# Nanobody design against a DUF3791 domain-containing protein from Schaedlerella

Target sequence: MSKREQLMEYITQDVVAFLAEDRQLDFAEAMRIFYTSETYERILDEETGLYLEGAAYIYDILTTELDHGGLTQPEY

Starting nanobody, numbered sequentially along the chain: QVQLVESGGGLVQPRGSLRLSCAASGFISDFKFVSWYRQAPGKEREMVSTILIRTGRTNYSDSVKGRFTISRDNAKNTVYLHMNSLKPEDTAVYYCNAFKRGENPWGQGTQVTVSS

All structures and binding outcomes here were computed, and no experiment stands behind them.

## CDR3 and the helix around target R32

The first design made the edit F99W in the binder's CDR3, which was predicted to be deleterious. F99 had packed against target R32, Y35 and T36. With the larger tryptophan, the complex could not be modelled reliably, so no new contacts could be read. The starting sequence remained the working design.

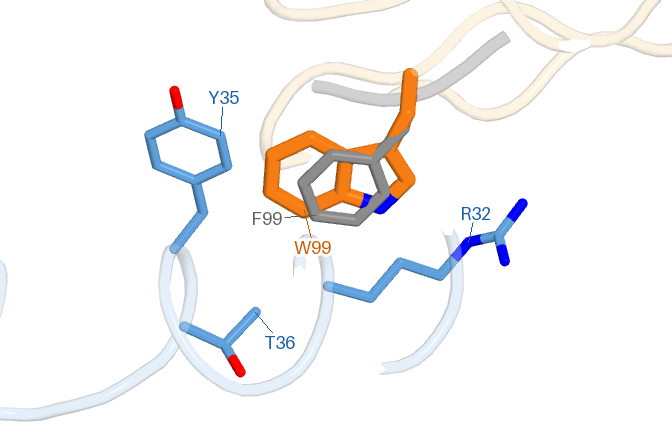
F99W beside target R32, Y35 and T36, with the old side chain gray, the new one orange and the target's residues blue. Each close-up shows one of several predicted models, with close polar atoms joined by dashes; the description keeps to bonds found in a majority of the models.

F99M was expected to reduce affinity sharply, and it too left the binder's placement uncertain. Methionine is hydrophobic but flexible, and may have been a poor substitute for a flat ring lying against target R32 and Y35.

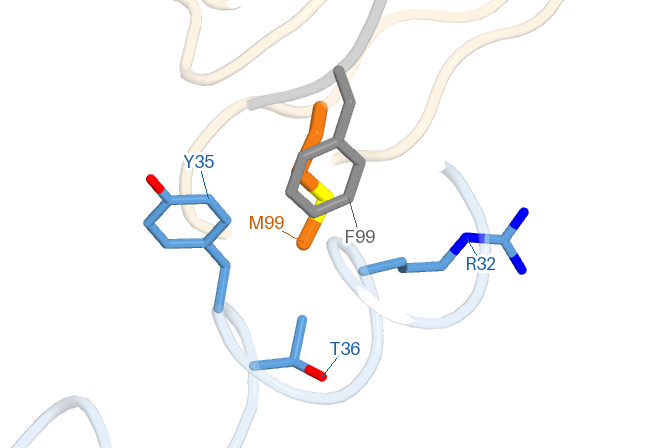
F99M with target R32, Y35 and T36.

F99W together with N104E was far superior by the score and became the working design. W99 covered the same three target residues as F99, while E104 turned a hydrogen bond to target R32 into a salt bridge. Binder L52 stopped packing on target F27, and binder R101 on target E41. Since F99W alone had fared poorly, the new charge pair was the likely source of the gain, although N104E was never tested alone.

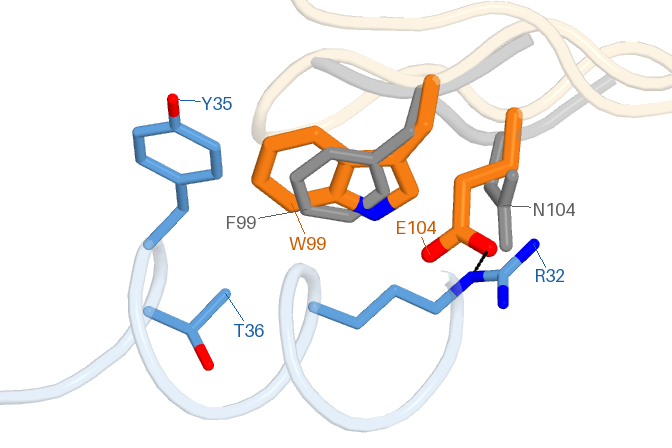
F99W and N104E with target R32, Y35 and T36.

With E104A, predicted binding was reduced. Alanine made no lasting contact in place of the salt bridge, and binder Y37 and N97 also lost their hydrogen bonds to target R32. Binder F33 gained packing on that arginine, while binder R54 lost it on target M1. The glutamate may therefore have held target R32 in position for its other polar partners.

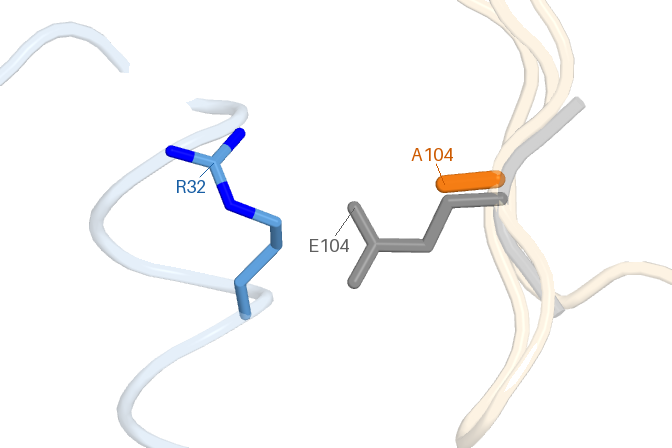
E104A next to target R32.

## CDR1 against target A28, M31 and Y35

The next design combined F33A in CDR1 with R101Y in CDR3 and was computed to be highly unfavorable. It removed both a ring that packed on target A28, M31 and Y35 and a salt bridge to target E41. No dependable model of the complex emerged, and the loss could not be assigned to either edit.

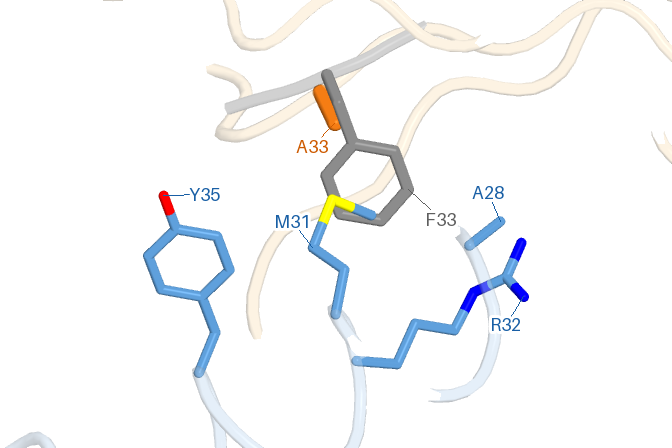
F33A with target A28, M31, R32 and Y35.

F33I on its own was predicted to be strongly deleterious, with no clear binding arrangement. Isoleucine kept the position hydrophobic, but its short, branched side chain probably could not span the three target residues that phenylalanine had touched.

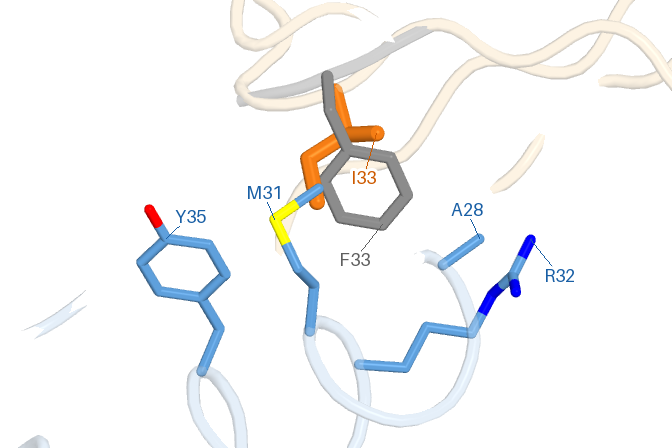
F33I overlaid on the earlier design's pose, near target A28, M31, R32 and Y35.

F33L was likewise far inferior by the score and could not be placed with confidence. Leucine branches farther from the backbone than isoleucine, so the shared result suggested a need for the ring's size and flat shape.

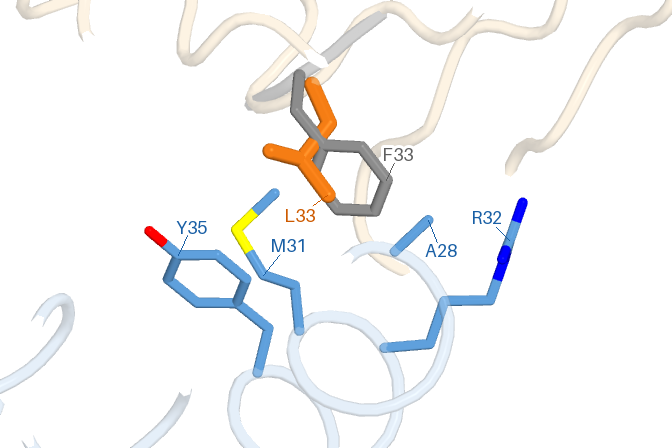
F33L superimposed on the earlier pose, with target A28, M31, R32 and Y35.

## CDR2 and the surface near target F27

R57S greatly reduced predicted binding and left the docking unresolved. In the working design, binder R57 had only grazed target Y10 and Q13, so its contacts did not explain a loss this large.

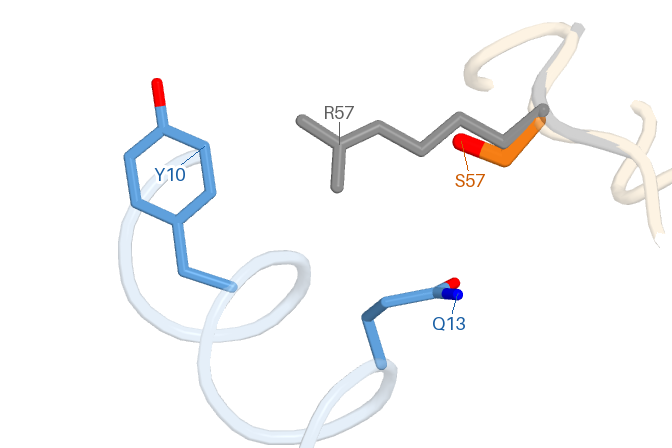
R57S laid onto the earlier pose, beside target Y10 and Q13.

T50D was computed to be very unfavorable, again without a trustworthy structure. Binder T50 had packed on target M31. Aspartate would put a charge against that nonpolar side chain, where shedding water was probably costly.

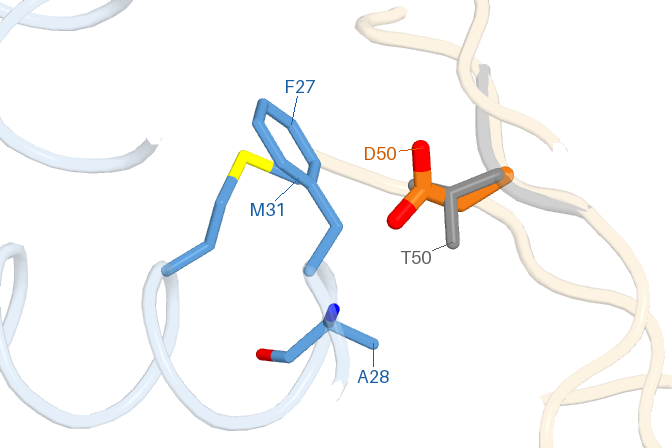
T50D overlaid on the earlier pose, with target F27, A28 and M31.

L52I was expected to enhance affinity and was carried into the working design. Both side chains packed on target M31, so the contacts alone did not account for the gain. Branching closer to the backbone may have improved the fit or steadied the loop.

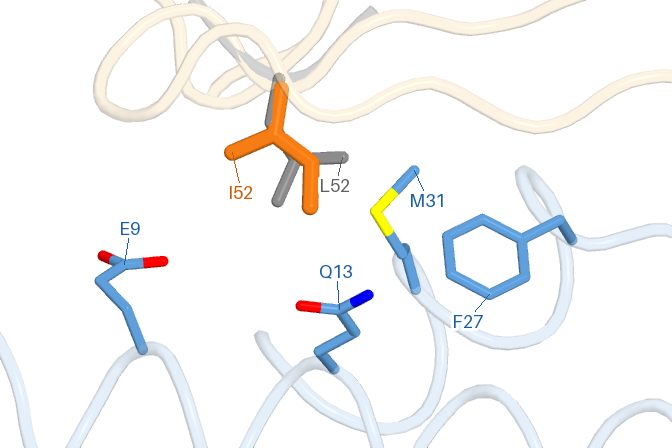
L52I among target E9, Q13, F27 and M31.

## CDR3 and CDR1 on either side of target R32

E104Y was predicted to be highly deleterious, and the complex had no reliable geometry. Tyrosine can form hydrogen bonds but cannot replace a salt bridge to target R32. As with alanine, the result pointed to the value of a negative charge here.

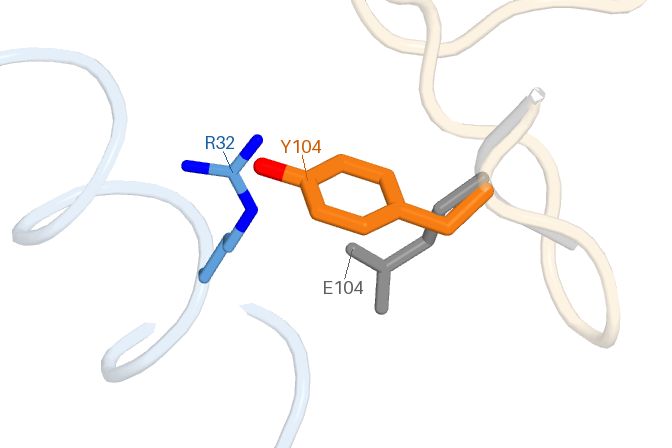
E104Y placed on the earlier pose, next to target R32.

F33L, now tried alongside I52, was again expected to reduce affinity greatly. The binder's position was once more uncertain, so the CDR2 edit had not made up for losing the ring against target A28, M31 and Y35.

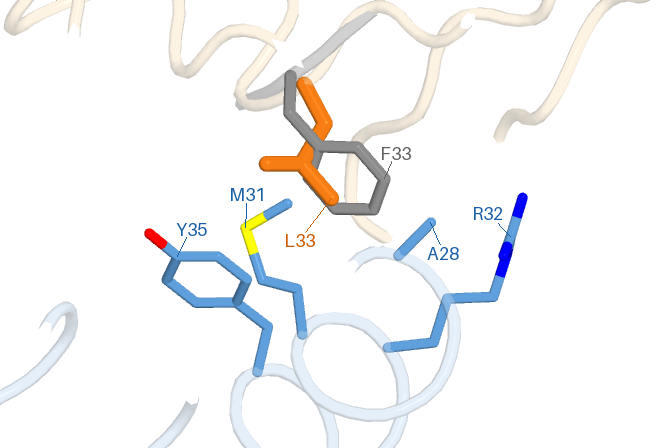
F33L overlaid on the earlier design's pose, with target A28, M31, R32 and Y35.

## CDR2 between target Q13 and M31

R57F improved predicted binding and joined the working design. In the preceding model, binder R57 had packed on target Q13 and formed a hydrogen bond to it. Phenylalanine gave up the bond, kept the packing and also reached target F27. Contact between the two rings plausibly outweighed the lost polar interaction, and serine would have been too small to offer such packing.

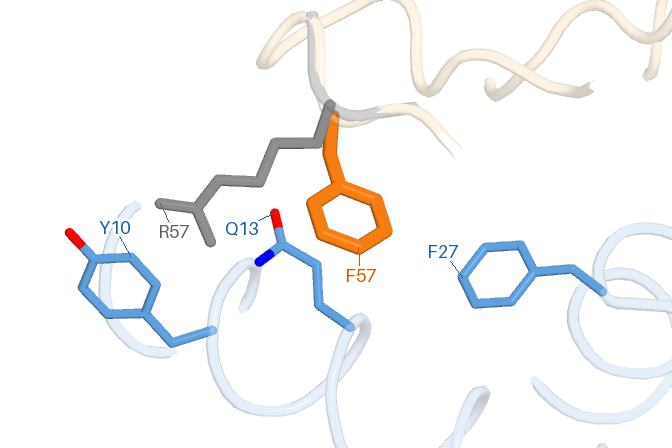
R57F with target Y10, Q13 and F27.

Combining I52F with F57W was computed to be strongly unfavorable. Binder I52 had rested on target M31, and binder F57 on target Q13 and F27. Enlarging both gave no credible pose, perhaps through crowding, but neither edit was tested separately.

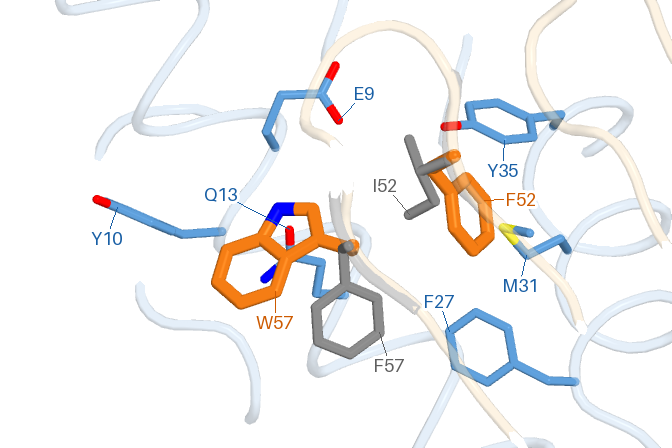
F57W and I52F laid onto the earlier pose, near target E9, Y10, Q13, F27, M31 and Y35.

## The target stretch from F27 to E41

R101F was predicted to be neutral and was not kept. It exchanged the salt bridge to target E41 for packing on target Y35 and Y40, while binder K32 lost its hydrogen bond to target Y40. The gains and losses apparently balanced.

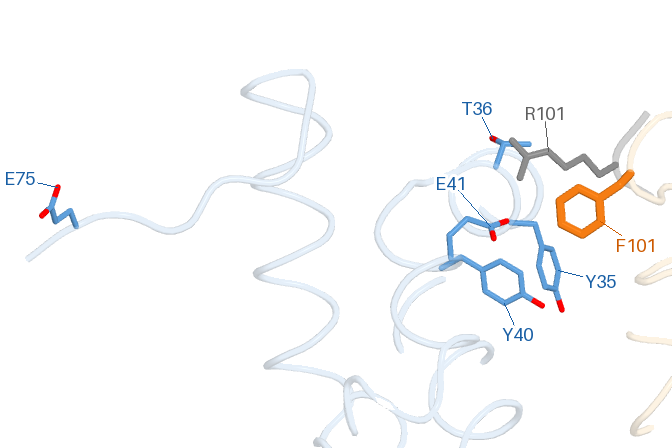
R101F with target Y35, T36, Y40, E41 and E75.

T50M was far inferior by the score and yielded no convincing complex. Binder T50 by now packed on both target F27 and M31. Methionine suited that chemistry but was probably too long for the space.

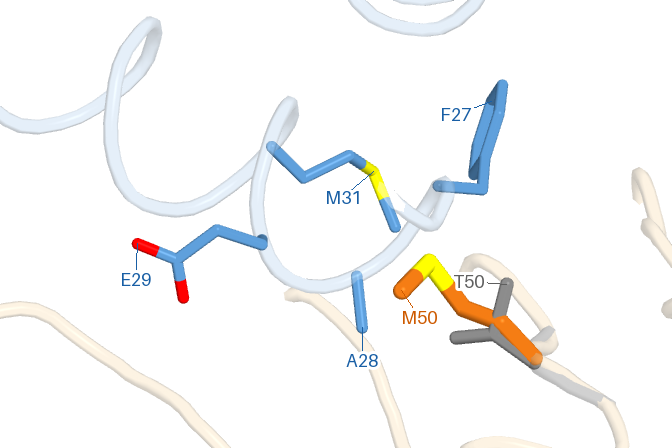
T50M superimposed on the earlier pose, with target F27, A28, E29 and M31.

T50I also lowered predicted binding steeply, leaving the new contacts unknown. Isoleucine keeps threonine's branching but adds bulk and lacks its hydroxyl. Taken with the aspartate and methionine results, this suggested a tight site suited to a small, uncharged residue.

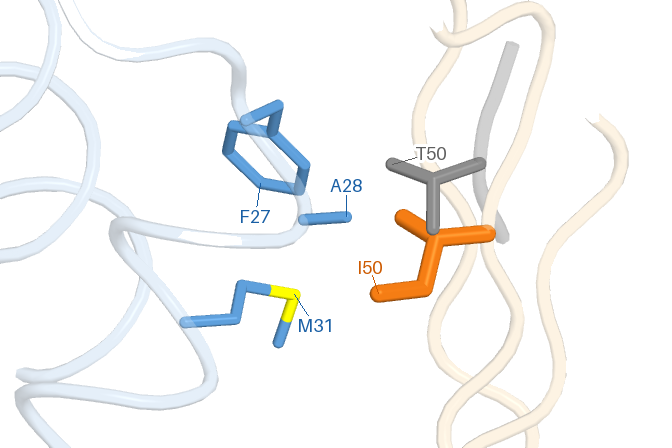
T50I beside target F27, A28 and M31.

With R101K, predicted binding was essentially unchanged, and the working design kept its arginine. Lysine preserved the salt bridge to target E41, so either positive side chain seemed adequate.

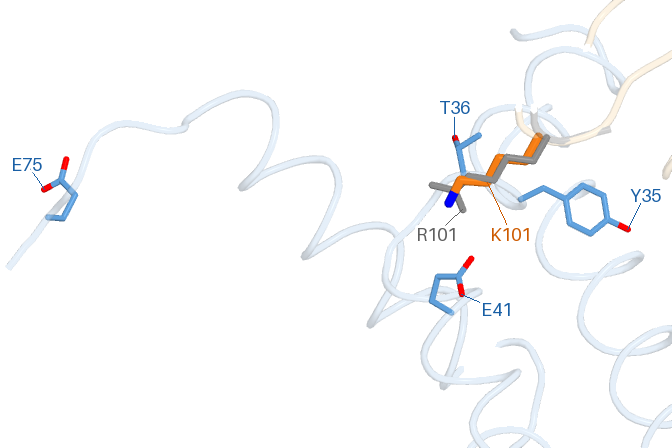
R101K with target Y35, T36, E41 and E75.

F33Y was predicted to be deleterious, though less so than the aliphatic replacements. Tyrosine retained the packing on target A28, M31 and Y35, added packing on target R32, and formed hydrogen bonds to the backbone of target A28 and R32. However, binder Y37 and N97 lost their hydrogen bonds to target R32. The added hydroxyl may have disturbed a polar network worth more than its own new bonds.

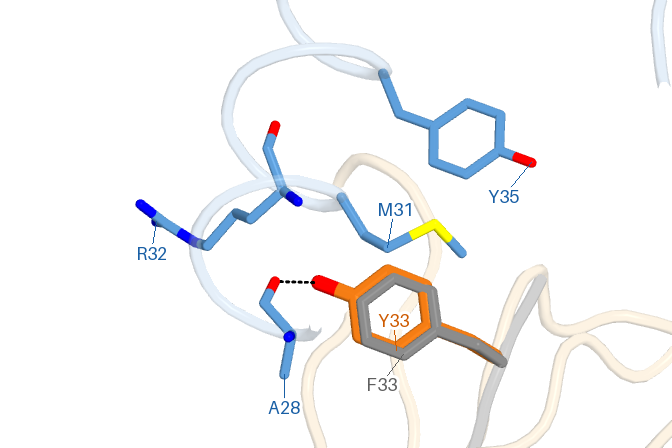
F33Y with target A28, M31, R32 and Y35.

## The whole interface

The best design carried L52I, R57F, F99W and N104E. It was far superior to the starting nanobody by the score, and its interface was modelled with confidence.

Final sequence: QVQLVESGGGLVQPRGSLRLSCAASGFISDFKFVSWYRQAPGKEREMVSTIIIRTGFTNYSDSVKGRFTISRDNAKNTVYLHMNSLKPEDTAVYYCNAWKRGEEPWGQGTQVTVSS

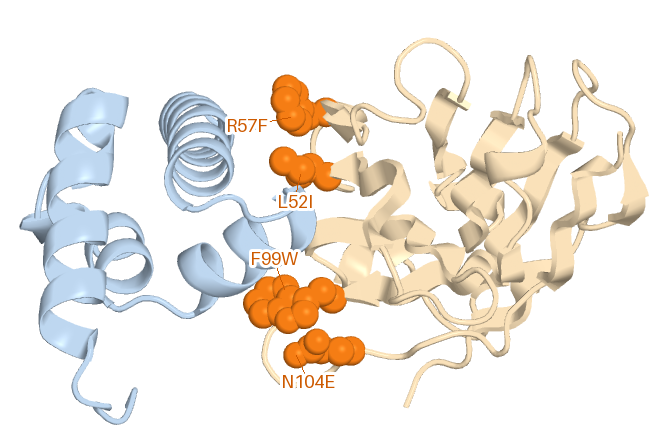
The final complex, with the target pale blue, the binder pale orange and the side chains that differ from the start as orange spheres.

The predictions favored a polar network around target R32: an acidic residue at binder position 104, supported by hydrogen bonds from binder Y37 and N97. Beside it, they favored phenylalanine at binder position 33 against target A28, M31 and Y35, and an aromatic ring at binder position 99 against target R32, Y35 and T36. Tryptophan there was supported only in combination with E104.

Around target F27 and M31, the models preferred close, uncharged packing from the binder: a small threonine at 50, isoleucine at 52 and phenylalanine at 57. Binder position 101 was more tolerant, accepting either a positive charge for target E41 or phenylalanine for target Y35 and Y40. Binder K32, M47, R54, T55 and N59 also made contacts, including a salt bridge from R54 to target E5, but were never varied.

The binder changes that the predictions disfavored were removing the charge at 104, putting an aliphatic residue or tyrosine at 33, methionine at 99 or serine at 57, adding charge or bulk at 50, and enlarging 52 and 57 together.